# Substitutions in an antibody Fv modelled against ribosomal protein L13

The starting design is an antibody Fv that sits against a largely helical, basic face of 50S ribosomal protein L13 from the DPANN group. All structures and binding effects reported here come from prediction, not measurement.

Target sequence, possibly a single domain: MIMVIAINGEGLVLGRLASFTAKKISQENVEIIIYNAKKIVVSGQKKDILRRYQQRRKKGDPIRGPFFPRTSVGIVRRAVRGMLGHTSPKGKARFKLLKVYEREDYGDAKDIIKVEVKTAKALEKSKYMTIGKLSQELGY

Starting design: VH: QVQLVQSGAEVKKPGSSVKVSCKASGGSFRDFNIGWVRQAPGQGLEWMGVILPFIDSADYPQRFQGRVTITADESTATAYMELRSLRSDDTAVYYCARLNWFLGMDLYLDYWGQGTLVTVSS VL: DIQMTQSPSSLSASVGDRVTITCRASDMIEGYLNWYQHKPGEAPKLLIYSASILETGVPSRFSGSGSGTDFTLTINNLQPEDFATYYCQQQDGFTGSFGGGTKVEIK

A model of the two together, with the target as the first chain:
Amino acid sequence: MIMVIAINGEGLVLGRLASFTAKKISQENVEIIIYNAKKIVVSGQKKDILRRYQQRRKKGDPIRGPFFPRTSVGIVRRAVRGMLGHTSPKGKARFKLLKVYEREDYGDAKDIIKVEVKTAKALEKSKYMTIGKLSQELGY
Amino acid sequence: QVQLVQSGAEVKKPGSSVKVSCKASGGSFRDFNIGWVRQAPGQGLEWMGVILPFIDSADYPQRFQGRVTITADESTATAYMELRSLRSDDTAVYYCARLNWFLGMDLYLDYWGQGTLVTVSS
Amino acid sequence: DIQMTQSPSSLSASVGDRVTITCRASDMIEGYLNWYQHKPGEAPKLLIYSASILETGVPSRFSGSGSGTDFTLTINNLQPEDFATYYCQQQDGFTGSFGGGTKVEIK
């Protein structure tokens, strides 16, 4: 039986959230749901974040990749995938335990445990860009 | 500017342990993933593992499982690498480095400590 | 674990030459292939990350290319300060792997 954990992404720094999620899946074999994906944040200057992401999208091999999504869900999934070692069969199986949604409220679904990841919260006055804004700037 | 400053050189006997420190400055330590790399004389660079300080979680390659412990102290912005049961072939320069991450697409070691020579001799 | 095979292990070249160093991964990687320069007595220095992106401050005579399993570092117009050992490195999540290194000697 696989436990299901739900994490509200609002205000969480993507790098910290992705690292936590990847370790949790790898160590405990749990299904993780990340919701409110548009409100997850990336630390740094908005213009720099956008420029770097667009540069990567342009430099990828059209056949072999890497392929970089424009959707909020896709961006978050890709970030966690990068931490799972997904090129191996084990990593691919672990990636299937991740679900990401834009839903802003996940309700009190039975058999799903909501968990707060306080250590991943962005600090006050830190410069950041939301994943939703990044996705919008990429044309989605 | 991010800086990583390591503890000084050490001379150790076989069978003992060594603990190398790596003090970070110029950024938020919670955002620093600290990797450890060593180079034995005449050899290439070798990955030893990483610490994620904000969740106090470390990861090691299989060859070092059981011999290495990597820890972090957020209050002093310092990471530590302890290598136990030292052998002469553990003589090397040990580096800490920040493992930078950008949206799951860029993973690289951008800032390096100055290195710590550990000599293991009878 | 992914093994990185670098070639050649060493080479000699003259100032002004173009040199090419190759790195092969034992399995497909997603472009987290990095290149480092290492000079005796100094810490390694990041040159190129994600196969082809120059780190800030790195001269444009350095370039990287490749994808999948085959990657190349090219140094155009070799300069005296480019005498060093060069390492490719793959980072797959929390696991890093270095190539064996290529020592570039200036004639």
């Amino acid at each position: 039986m696989i436990m299901v954990i739900a994490i509200n992404g609002e205000g969480l720094v993507l790098g910290r959230l992705a690292s936590f999620t990847a370790k949790k899946i790898s160590q405990e074999n749990v299904e993780i749901i990340i919701y409110n994906a548009k409100k997850i944040v990336v630390s740094g200057q908005k213009k720099d974040i956008l420029r770097r992401y667009q540069q990567r999208r342009k430099k990828g091999d059209p056949i072999r990749g890497p392929f970089f999504p424009r959707t909020s869900v896709g961006i978050v999934r890709r970030a966690v995938r990068g931490m799972l070692g997904h090129t191996s069969p084990k990593g691919k199986a672990r990636f299937k335990l991740l679900k990401v949604y834009e839903r802003e409220d996940y309700g009190d679904a039975k058999d799903i445990i909501k968990v707060e990841v306080k250590t991943a919260k962005a600090l006050e006055k830190s410069k950041y860009m939301t994943i939703g804004k990044l996705s919008q700037e990429l044309g989605y | 500017q991010v800086q990583l400053v390591q503890s000084g050189a050490e001379v150790k006997k076989p069978g003992s342990s060594v603990k190398v420190s790596c003090k970070a400055s110029g950024g938020s330590f919670r955002d620093f993933n600290i990797g450890w790399v060593r180079q034995a004389p005449g050899q290439g660079l070798e990955w030893m593992g990483v610490i994620l300080p904000f969740i106090d979680s470390a990861d090691y390659p299989q060859r070092f499982q059981g011999r290495v412990t990597i820890t972090a102290d957020e209050s002093t912005a310092t990471a530590y690498m302890e290598l136990r049961s030292l052998r002469s072939d553990d003589t090397a320069v040990y580096y800490c480095a920040r493992l930078n991450w950008f949206l799951g697409m860029d993973l690289y070691l951008d800032y390096w400590g100055q290195g710590t020579l550990v000599t293991v001799s009878s | 674990d992914i093994q990185m095979t670098q070639s050649p292990s060493s080479l000699s070249a003259s100032v002004g030459d173009r040199v090419t160093i190759t790195c092969r991964a034992s399995d497909m990687i997603e472009g987290y292939l990095n290149w480092y320069q290492h000079k005796p007595g100094e810490a390694p220095k990041l040159l190129i990350y994600s196969a082809s992106i120059l780190e800030t401050g790195v001269p444009s005579r350095f370039s990287g290319s490749g994808s999948g399993t085959d990657f190349t570092l090219t140094i155009n117009n070799l300069q005296p300060e480019d005498f060093a050992t060069y390492y490719c490195q793959q980072q797959d999540g929390f696991t890093g792997s270095f190539g064996g290194g290529t020592k570039v000697e200036i004639k």

Numbering is sequential along each chain. Binder residues are marked VH or VL, and unmarked residues belong to the target.

CDR-H3 lays hydrophobic side chains against Leu14, Val42, Ile49, Tyr53, Phe68 and Met83, while CDR-H2 covers Phe20 and Lys23. Salt bridges join VH Asp31 to Arg16, VH Asp59 to Lys23, VH Asp106 to Arg52 and Arg56, and VL Glu30 to Arg78 and Arg81. Each round modifies the incumbent, the best design so far, and is compared with it.

## Round 1

The substitution is VH Ala58 to Ser, at a CDR-H2 position that grazes Lys23. The serine form is predicted to grip the target about as tightly as the incumbent. It gains a backbone hydrogen bond to Lys23, apparently of little value, and is not kept.

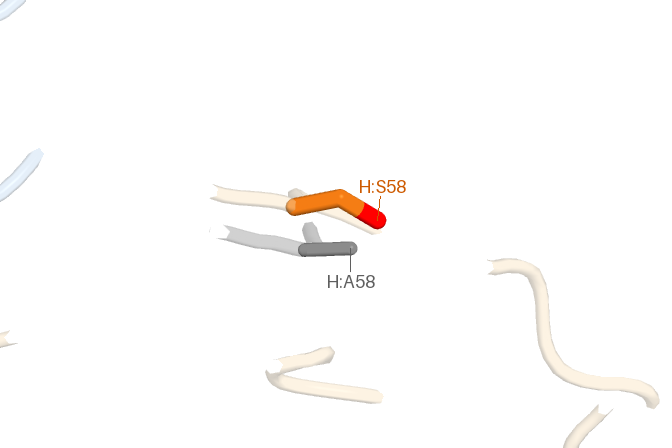
VH Ala58 to Ser, with no target residue near enough to draw; close-ups show old side chains in gray, new ones in orange and target residues in blue. Only one of the repeated predictions is pictured each time, with dashes for its possible hydrogen bonds; a bond that most other predictions lack is treated as absent in the text.

## Round 2

VH Ser57 to Tyr alters a contact with Lys23, while VL Tyr32 to His replaces a hydrogen-bond partner of Arg78. Together they leave predicted binding essentially as it was. The tyrosine still rests on Lys23, the histidine only brushes Arg78, and VL Ser50 gains a hydrogen bond to Arg56. Gain and loss may cancel, and the incumbent stays.

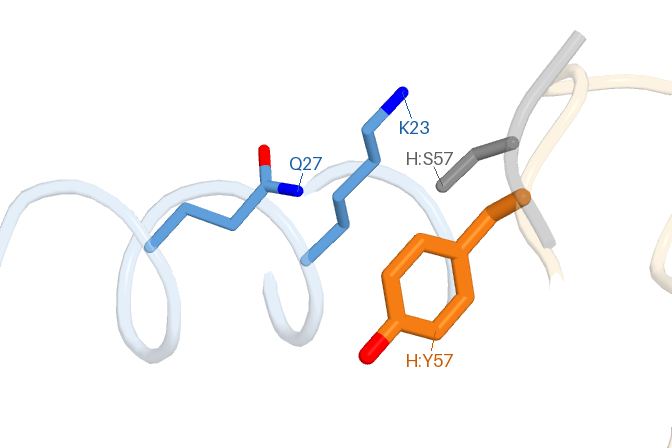
VH Ser57 to Tyr, with Lys23 and Gln27.

## Round 3

VH Gly104 to Trp enlarges a CDR-H3 residue whose backbone hydrogen-bonds to Arg78. Computed binding is flat. The indole reaches Leu14, Val42, Ile49, Tyr53, Ile75, Ala79 and Leu134, but the backbone bond disappears, as does the salt bridge from VH Asp106 to Arg52. Hydrophobic burial seems to be paid for with polar contacts, and glycine is retained.

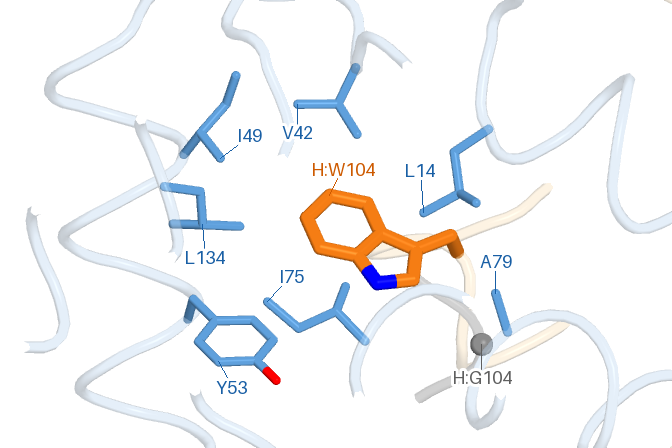
VH Gly104 to Trp, with Leu14, Val42, Ile49, Tyr53, Ile75, Ala79 and Leu134.

## Round 4

This round combines VH Arg30 to Tyr, VH Phe102 to Tyr, VH Tyr108 to Gln and VL Tyr32 to His. The arginine lies near the like-charged Arg16 and bonds to the Thr119 backbone, and the phenylalanine contacts Ile49 and Arg52. VH Tyr108 skims Arg52, and VL Tyr32 bonds to Arg78.

The modelled variant seems to bind about as strongly as the incumbent, which stays. VH Tyr30 grazes Arg16, VH Tyr102 keeps Arg52, and the glutamine and histidine make no lasting contact. Relief of charge repulsion may offset the lost bonds.

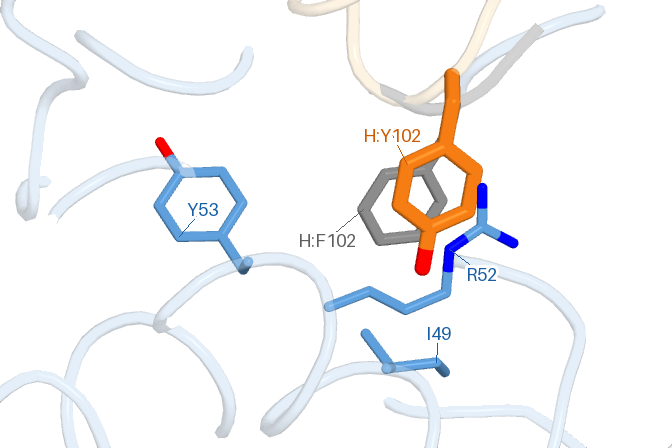
VH Phe102 to Tyr, with Ile49, Arg52 and Tyr53.

## Round 5

VH Met105 to Val shortens a side chain lying on Tyr53, Arg56 and Phe68. VL Gly93 to Asn changes a CDR-L3 residue bonded backbone to backbone with Gly82. The pair is expected to leave complex formation largely unaffected. Valine contacts Phe68 and Arg78, perhaps enough to compensate, while asparagine only skims Gly82 and Gly85. Neither is carried forward.

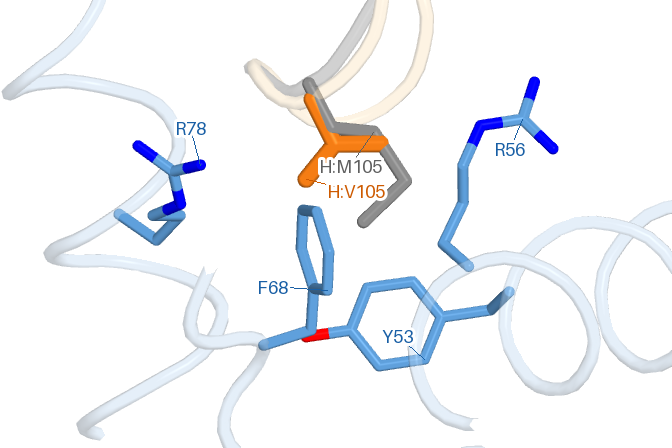
VH Met105 to Val, with Tyr53, Arg56, Phe68 and Arg78.

## Round 6

VH Ser57 to Gly removes a side chain touching Lys23, and VL Tyr32 to Phe removes the hydroxyl from the partner of Arg78. The predicted hold is neither tighter nor looser. Glycine scarcely meets Lys23 and phenylalanine has no steady partner, suggesting that both original contacts are dispensable. The incumbent stands.

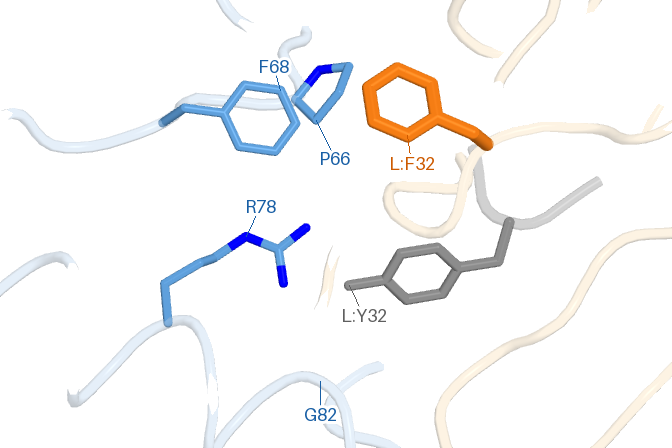
VL Tyr32 to Phe, with Pro66, Phe68, Arg78 and Gly82.

## Round 7

The substitutions are VH Phe54 to Trp, VH Tyr108 to Leu, VL Asp92 to Glu and VL Gly93 to Lys. Beforehand, the phenylalanine contacts Arg16 and Thr119, the tyrosine grazes Arg52, the aspartate meets Gly85 and Thr87, and the glycine bonds to Gly82.

This form is predicted to grip less tightly and is dropped. Tryptophan covers Arg16, Ser19 and Phe20, leucine loses contact, and glutamate keeps the hydrogen bond to Thr87. Lysine rests on Gly85 without the Gly82 bond. Added positive charge may suit this basic surface poorly, but no substitution is isolated.

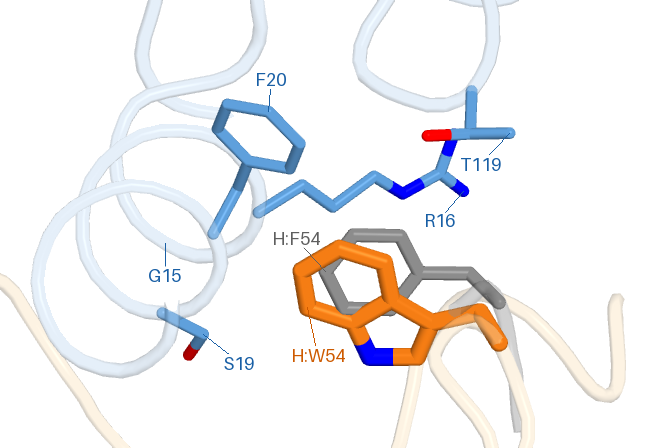
VH Phe54 to Trp, with Gly15, Arg16, Ser19, Phe20 and Thr119.

## Round 8

VL Phe94 to Trp enlarges a CDR-L3 ring that touches Lys23 and Met83. The effect is to boost predicted binding, and the variant becomes the incumbent. Tryptophan keeps only Met83, while VH Trp101 loses Ala18 and VL Tyr32 loses its bond to Arg78. The contacts do not explain the gain.

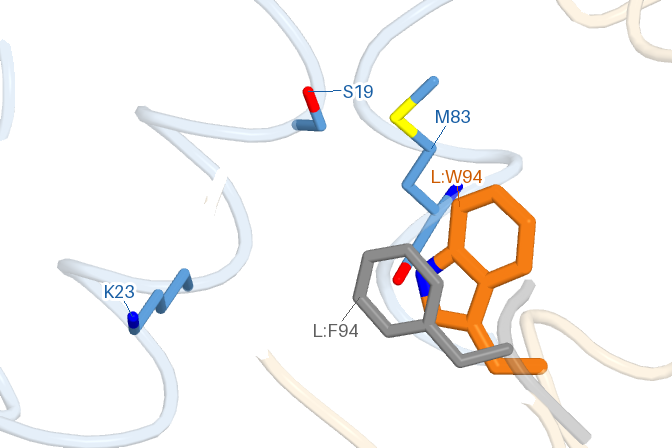
VL Phe94 to Trp, with Ser19, Lys23 and Met83.

## Round 9

VH Trp101 to Glu puts an acid in place of a CDR-H3 ring contacting Leu14, Gly15, Ala79 and Met83. The prediction is for little change in binding. Glutamate retains Met83, and VH Leu103 takes up Leu14, which may cushion the loss of the ring. The incumbent is unchanged.

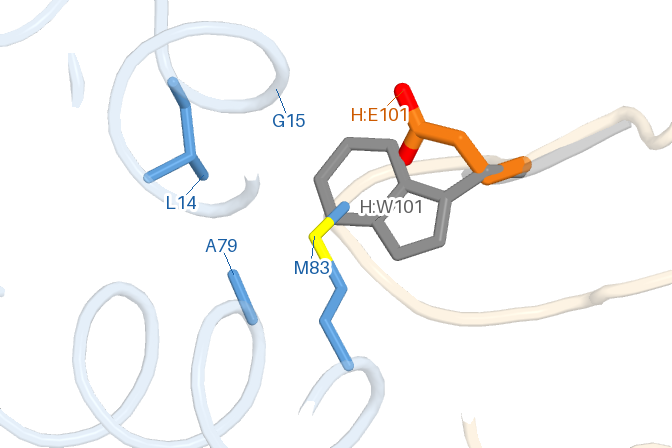
VH Trp101 to Glu, with Leu14, Gly15, Ala79 and Met83.

## Round 10

VH Asp31 to Ser neutralizes the CDR-H1 partner of Arg16, and VH Phe102 to Trp enlarges the ring on Ile49 and Arg52. In the model, this variant appears to bind less strongly than the incumbent. Tryptophan adds Tyr53, but serine makes no stable contact and VH Trp101 leaves Leu14. The lost salt bridge is a plausible cause, though the ring may contribute. Both substitutions are discarded.

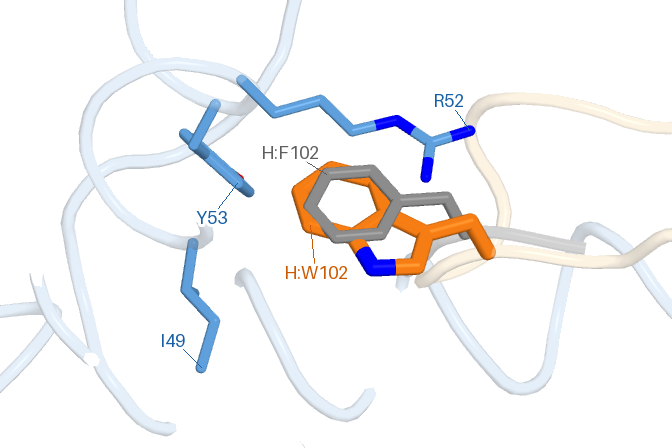
VH Phe102 to Trp, with Ile49, Arg52 and Tyr53.

## Round 11

VH Phe102 to Leu removes the ring on Ile49 and Arg52. It comes with VL Gly93 to Asp, at a position now lightly touching Gly82, Met83 and Gly85. The pair is predicted to strongly disfavor complex formation and is rejected. No reliable binding arrangement emerges, so new contacts cannot be read. Lost aromatic packing or crowding of the target loop could be responsible.

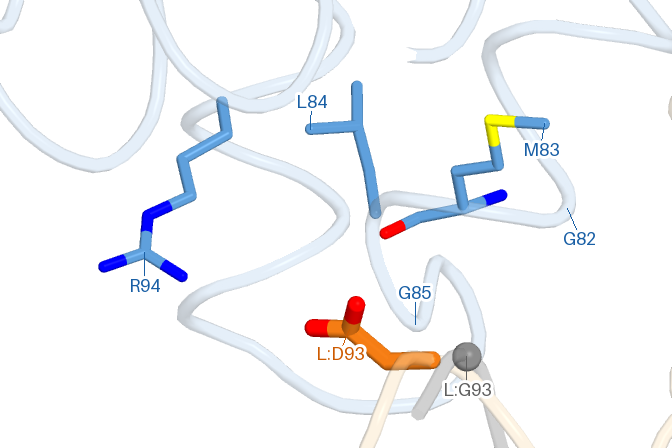
VL Gly93 to Asp, with Gly82, Met83, Leu84, Gly85 and Arg94.

## Round 12

VH Asp56 to Ser changes a CDR-H2 residue at the fringe of Lys23. The computed hold on the target stays about the same. Serine is equally peripheral, suggesting that an acid contributes little without a close partner. The incumbent remains.

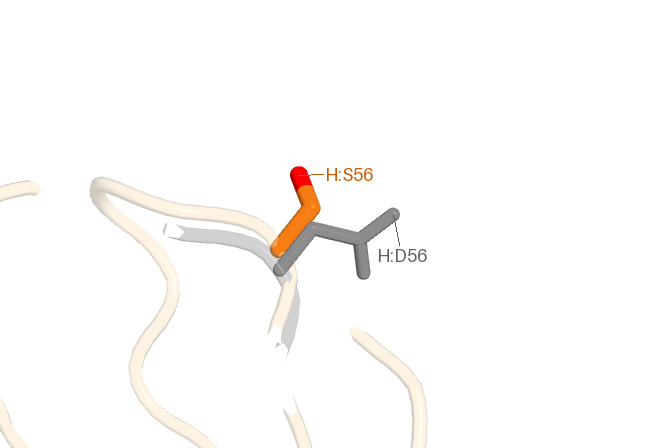
VH Asp56 to Ser, with no target residue near enough to draw.

## Round 13

VH Leu52 to Ile and VH Trp101 to Glu accompany VL Gly31 to Asp and the reversion VL Trp94 to Phe. The leucine grazes Ser19, and the glycine has no regular partner. VH Trp101 covers Leu14, Gly15, Ala79 and Met83, the last shared with VL Trp94.

This form is predicted to grip more tightly and becomes the incumbent. VL Asp31 forms a salt bridge with Arg56, VH Ile52 and VL Phe94 contact Lys23, and VH Glu101 retains Met83. VH Asp59 regains its salt bridge with Lys23, and VH Ser57 bonds to Gln27. Better charge pairing is a likely explanation. The glutamate alone was neutral in round 9, but credit within this combination cannot be assigned.

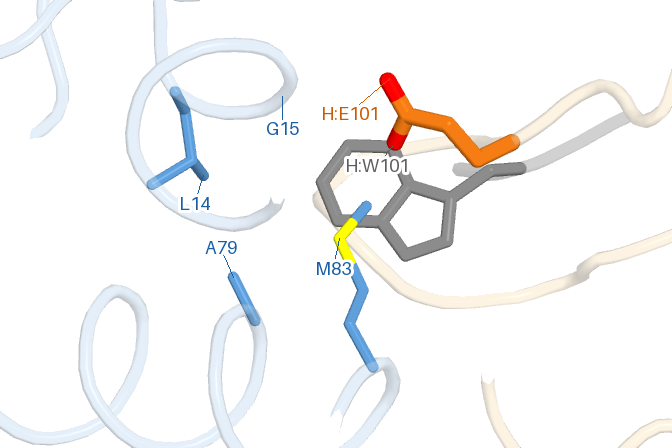
VH Trp101 to Glu, with Leu14, Gly15, Ala79 and Met83.

## Round 14

The substitutions are VH Phe54 to Leu, VH Glu101 to Asp, VH Phe102 to Leu and VL Phe94 to Tyr. VH Phe54 rests on Arg16, Phe20 and Thr119, and VH Phe102 on Ile49, Arg52 and Tyr53. The other two residues touch Met83, with VL Phe94 also reaching Lys23.

Together they sharply reduce predicted binding and are set aside. The complex cannot be placed with confidence. VH Phe102 to Leu is shared with round 11, which casts suspicion on losing that ring, although it is never tested alone.

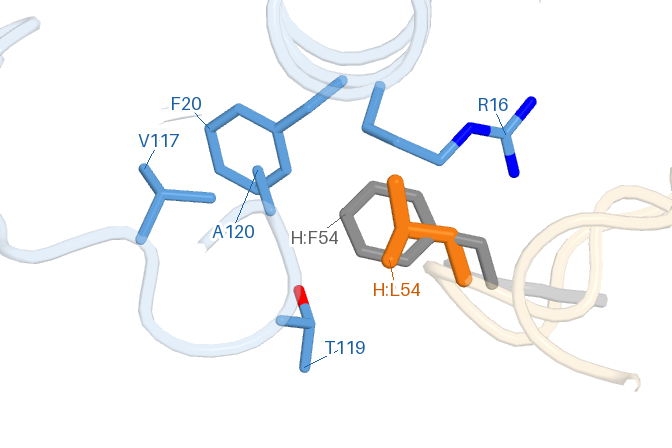
VH Phe54 to Leu, with Arg16, Phe20, Val117, Thr119 and Ala120.

## Round 15

VH Asn33 to Asp in CDR-H1 and VH Pro53 to Ile in CDR-H2 replace residues with no persistent target contact. Computed binding is up, and both are kept. VH Asp33 takes over the Arg16 salt bridge from VH Asp31, which now pairs with Lys118 and hydrogen-bonds to Arg16 through backbone. The isoleucine makes no steady contact. The extra charge pair probably helps, though replacing proline may also reshape the loop.

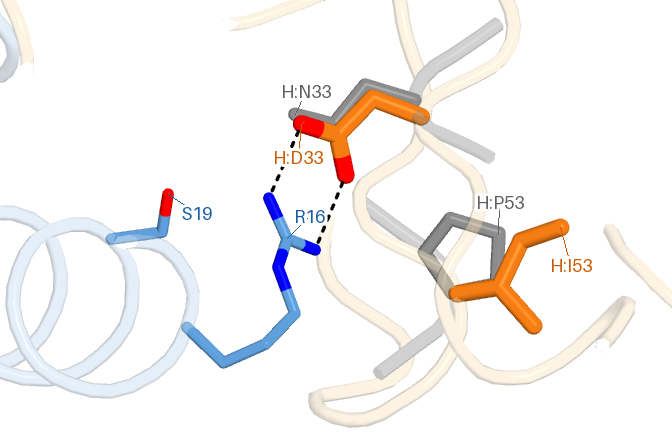
VH Asn33 to Asp and VH Pro53 to Ile, with Arg16 and Ser19.

## The final design

The best design overall is that of round 15: VH: QVQLVQSGAEVKKPGSSVKVSCKASGGSFRDFDIGWVRQAPGQGLEWMGVIIIFIDSADYPQRFQGRVTITADESTATAYMELRSLRSDDTAVYYCARLNEFLGMDLYLDYWGQGTLVTVSS VL: DIQMTQSPSSLSASVGDRVTITCRASDMIEDYLNWYQHKPGEAPKLLIYSASILETGVPSRFSGSGSGTDFTLTINNLQPEDFATYYCQQQDGFTGSFGGGTKVEIK

It differs from the start by VH Asp33, VH Ile52, VH Ile53, VH Glu101 and VL Asp31. Its interface is modelled with confidence, and its predicted binding is far better than that of the starting design.

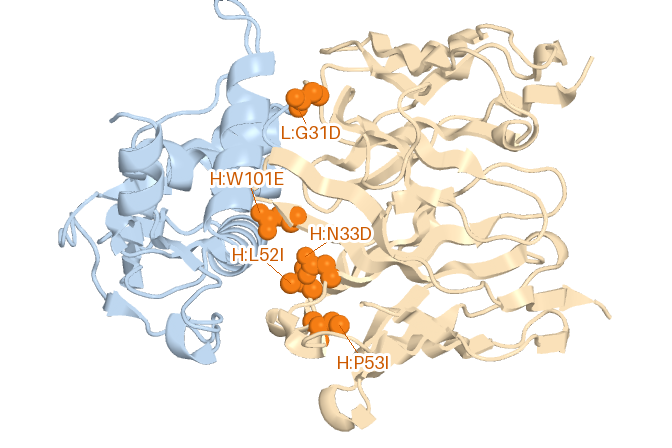
The final complex, with the target in pale blue, the binder in pale orange and side chains differing from the start as orange spheres.

## What the target wants

The predictions favor acids placed directly against the target's basic residues. VH Asp31, VH Asp33 and VH Asp59 engage Lys118, Arg16 and Lys23, respectively. VH Asp106 pairs with Arg52 and Arg56, VL Asp31 with Arg56, and VL Glu30 with Arg81.

They also favor a hydrophobic center, with VH Phe54 and VH Ile55 on Phe20, VH Phe102 on Ile49 and Arg52, VH Leu103 on Leu14, Val42 and Tyr53, and an aromatic at VL 94 on Met83. Extra bulk at VH 104 brings no net gain, and VH 56 to 58 and VL 32 appear tolerant.

On evidence from combined substitutions only, the changes to avoid are removing the rings at VH 54 and VH 102, neutralizing VH Asp31, and putting either charge at VL 93.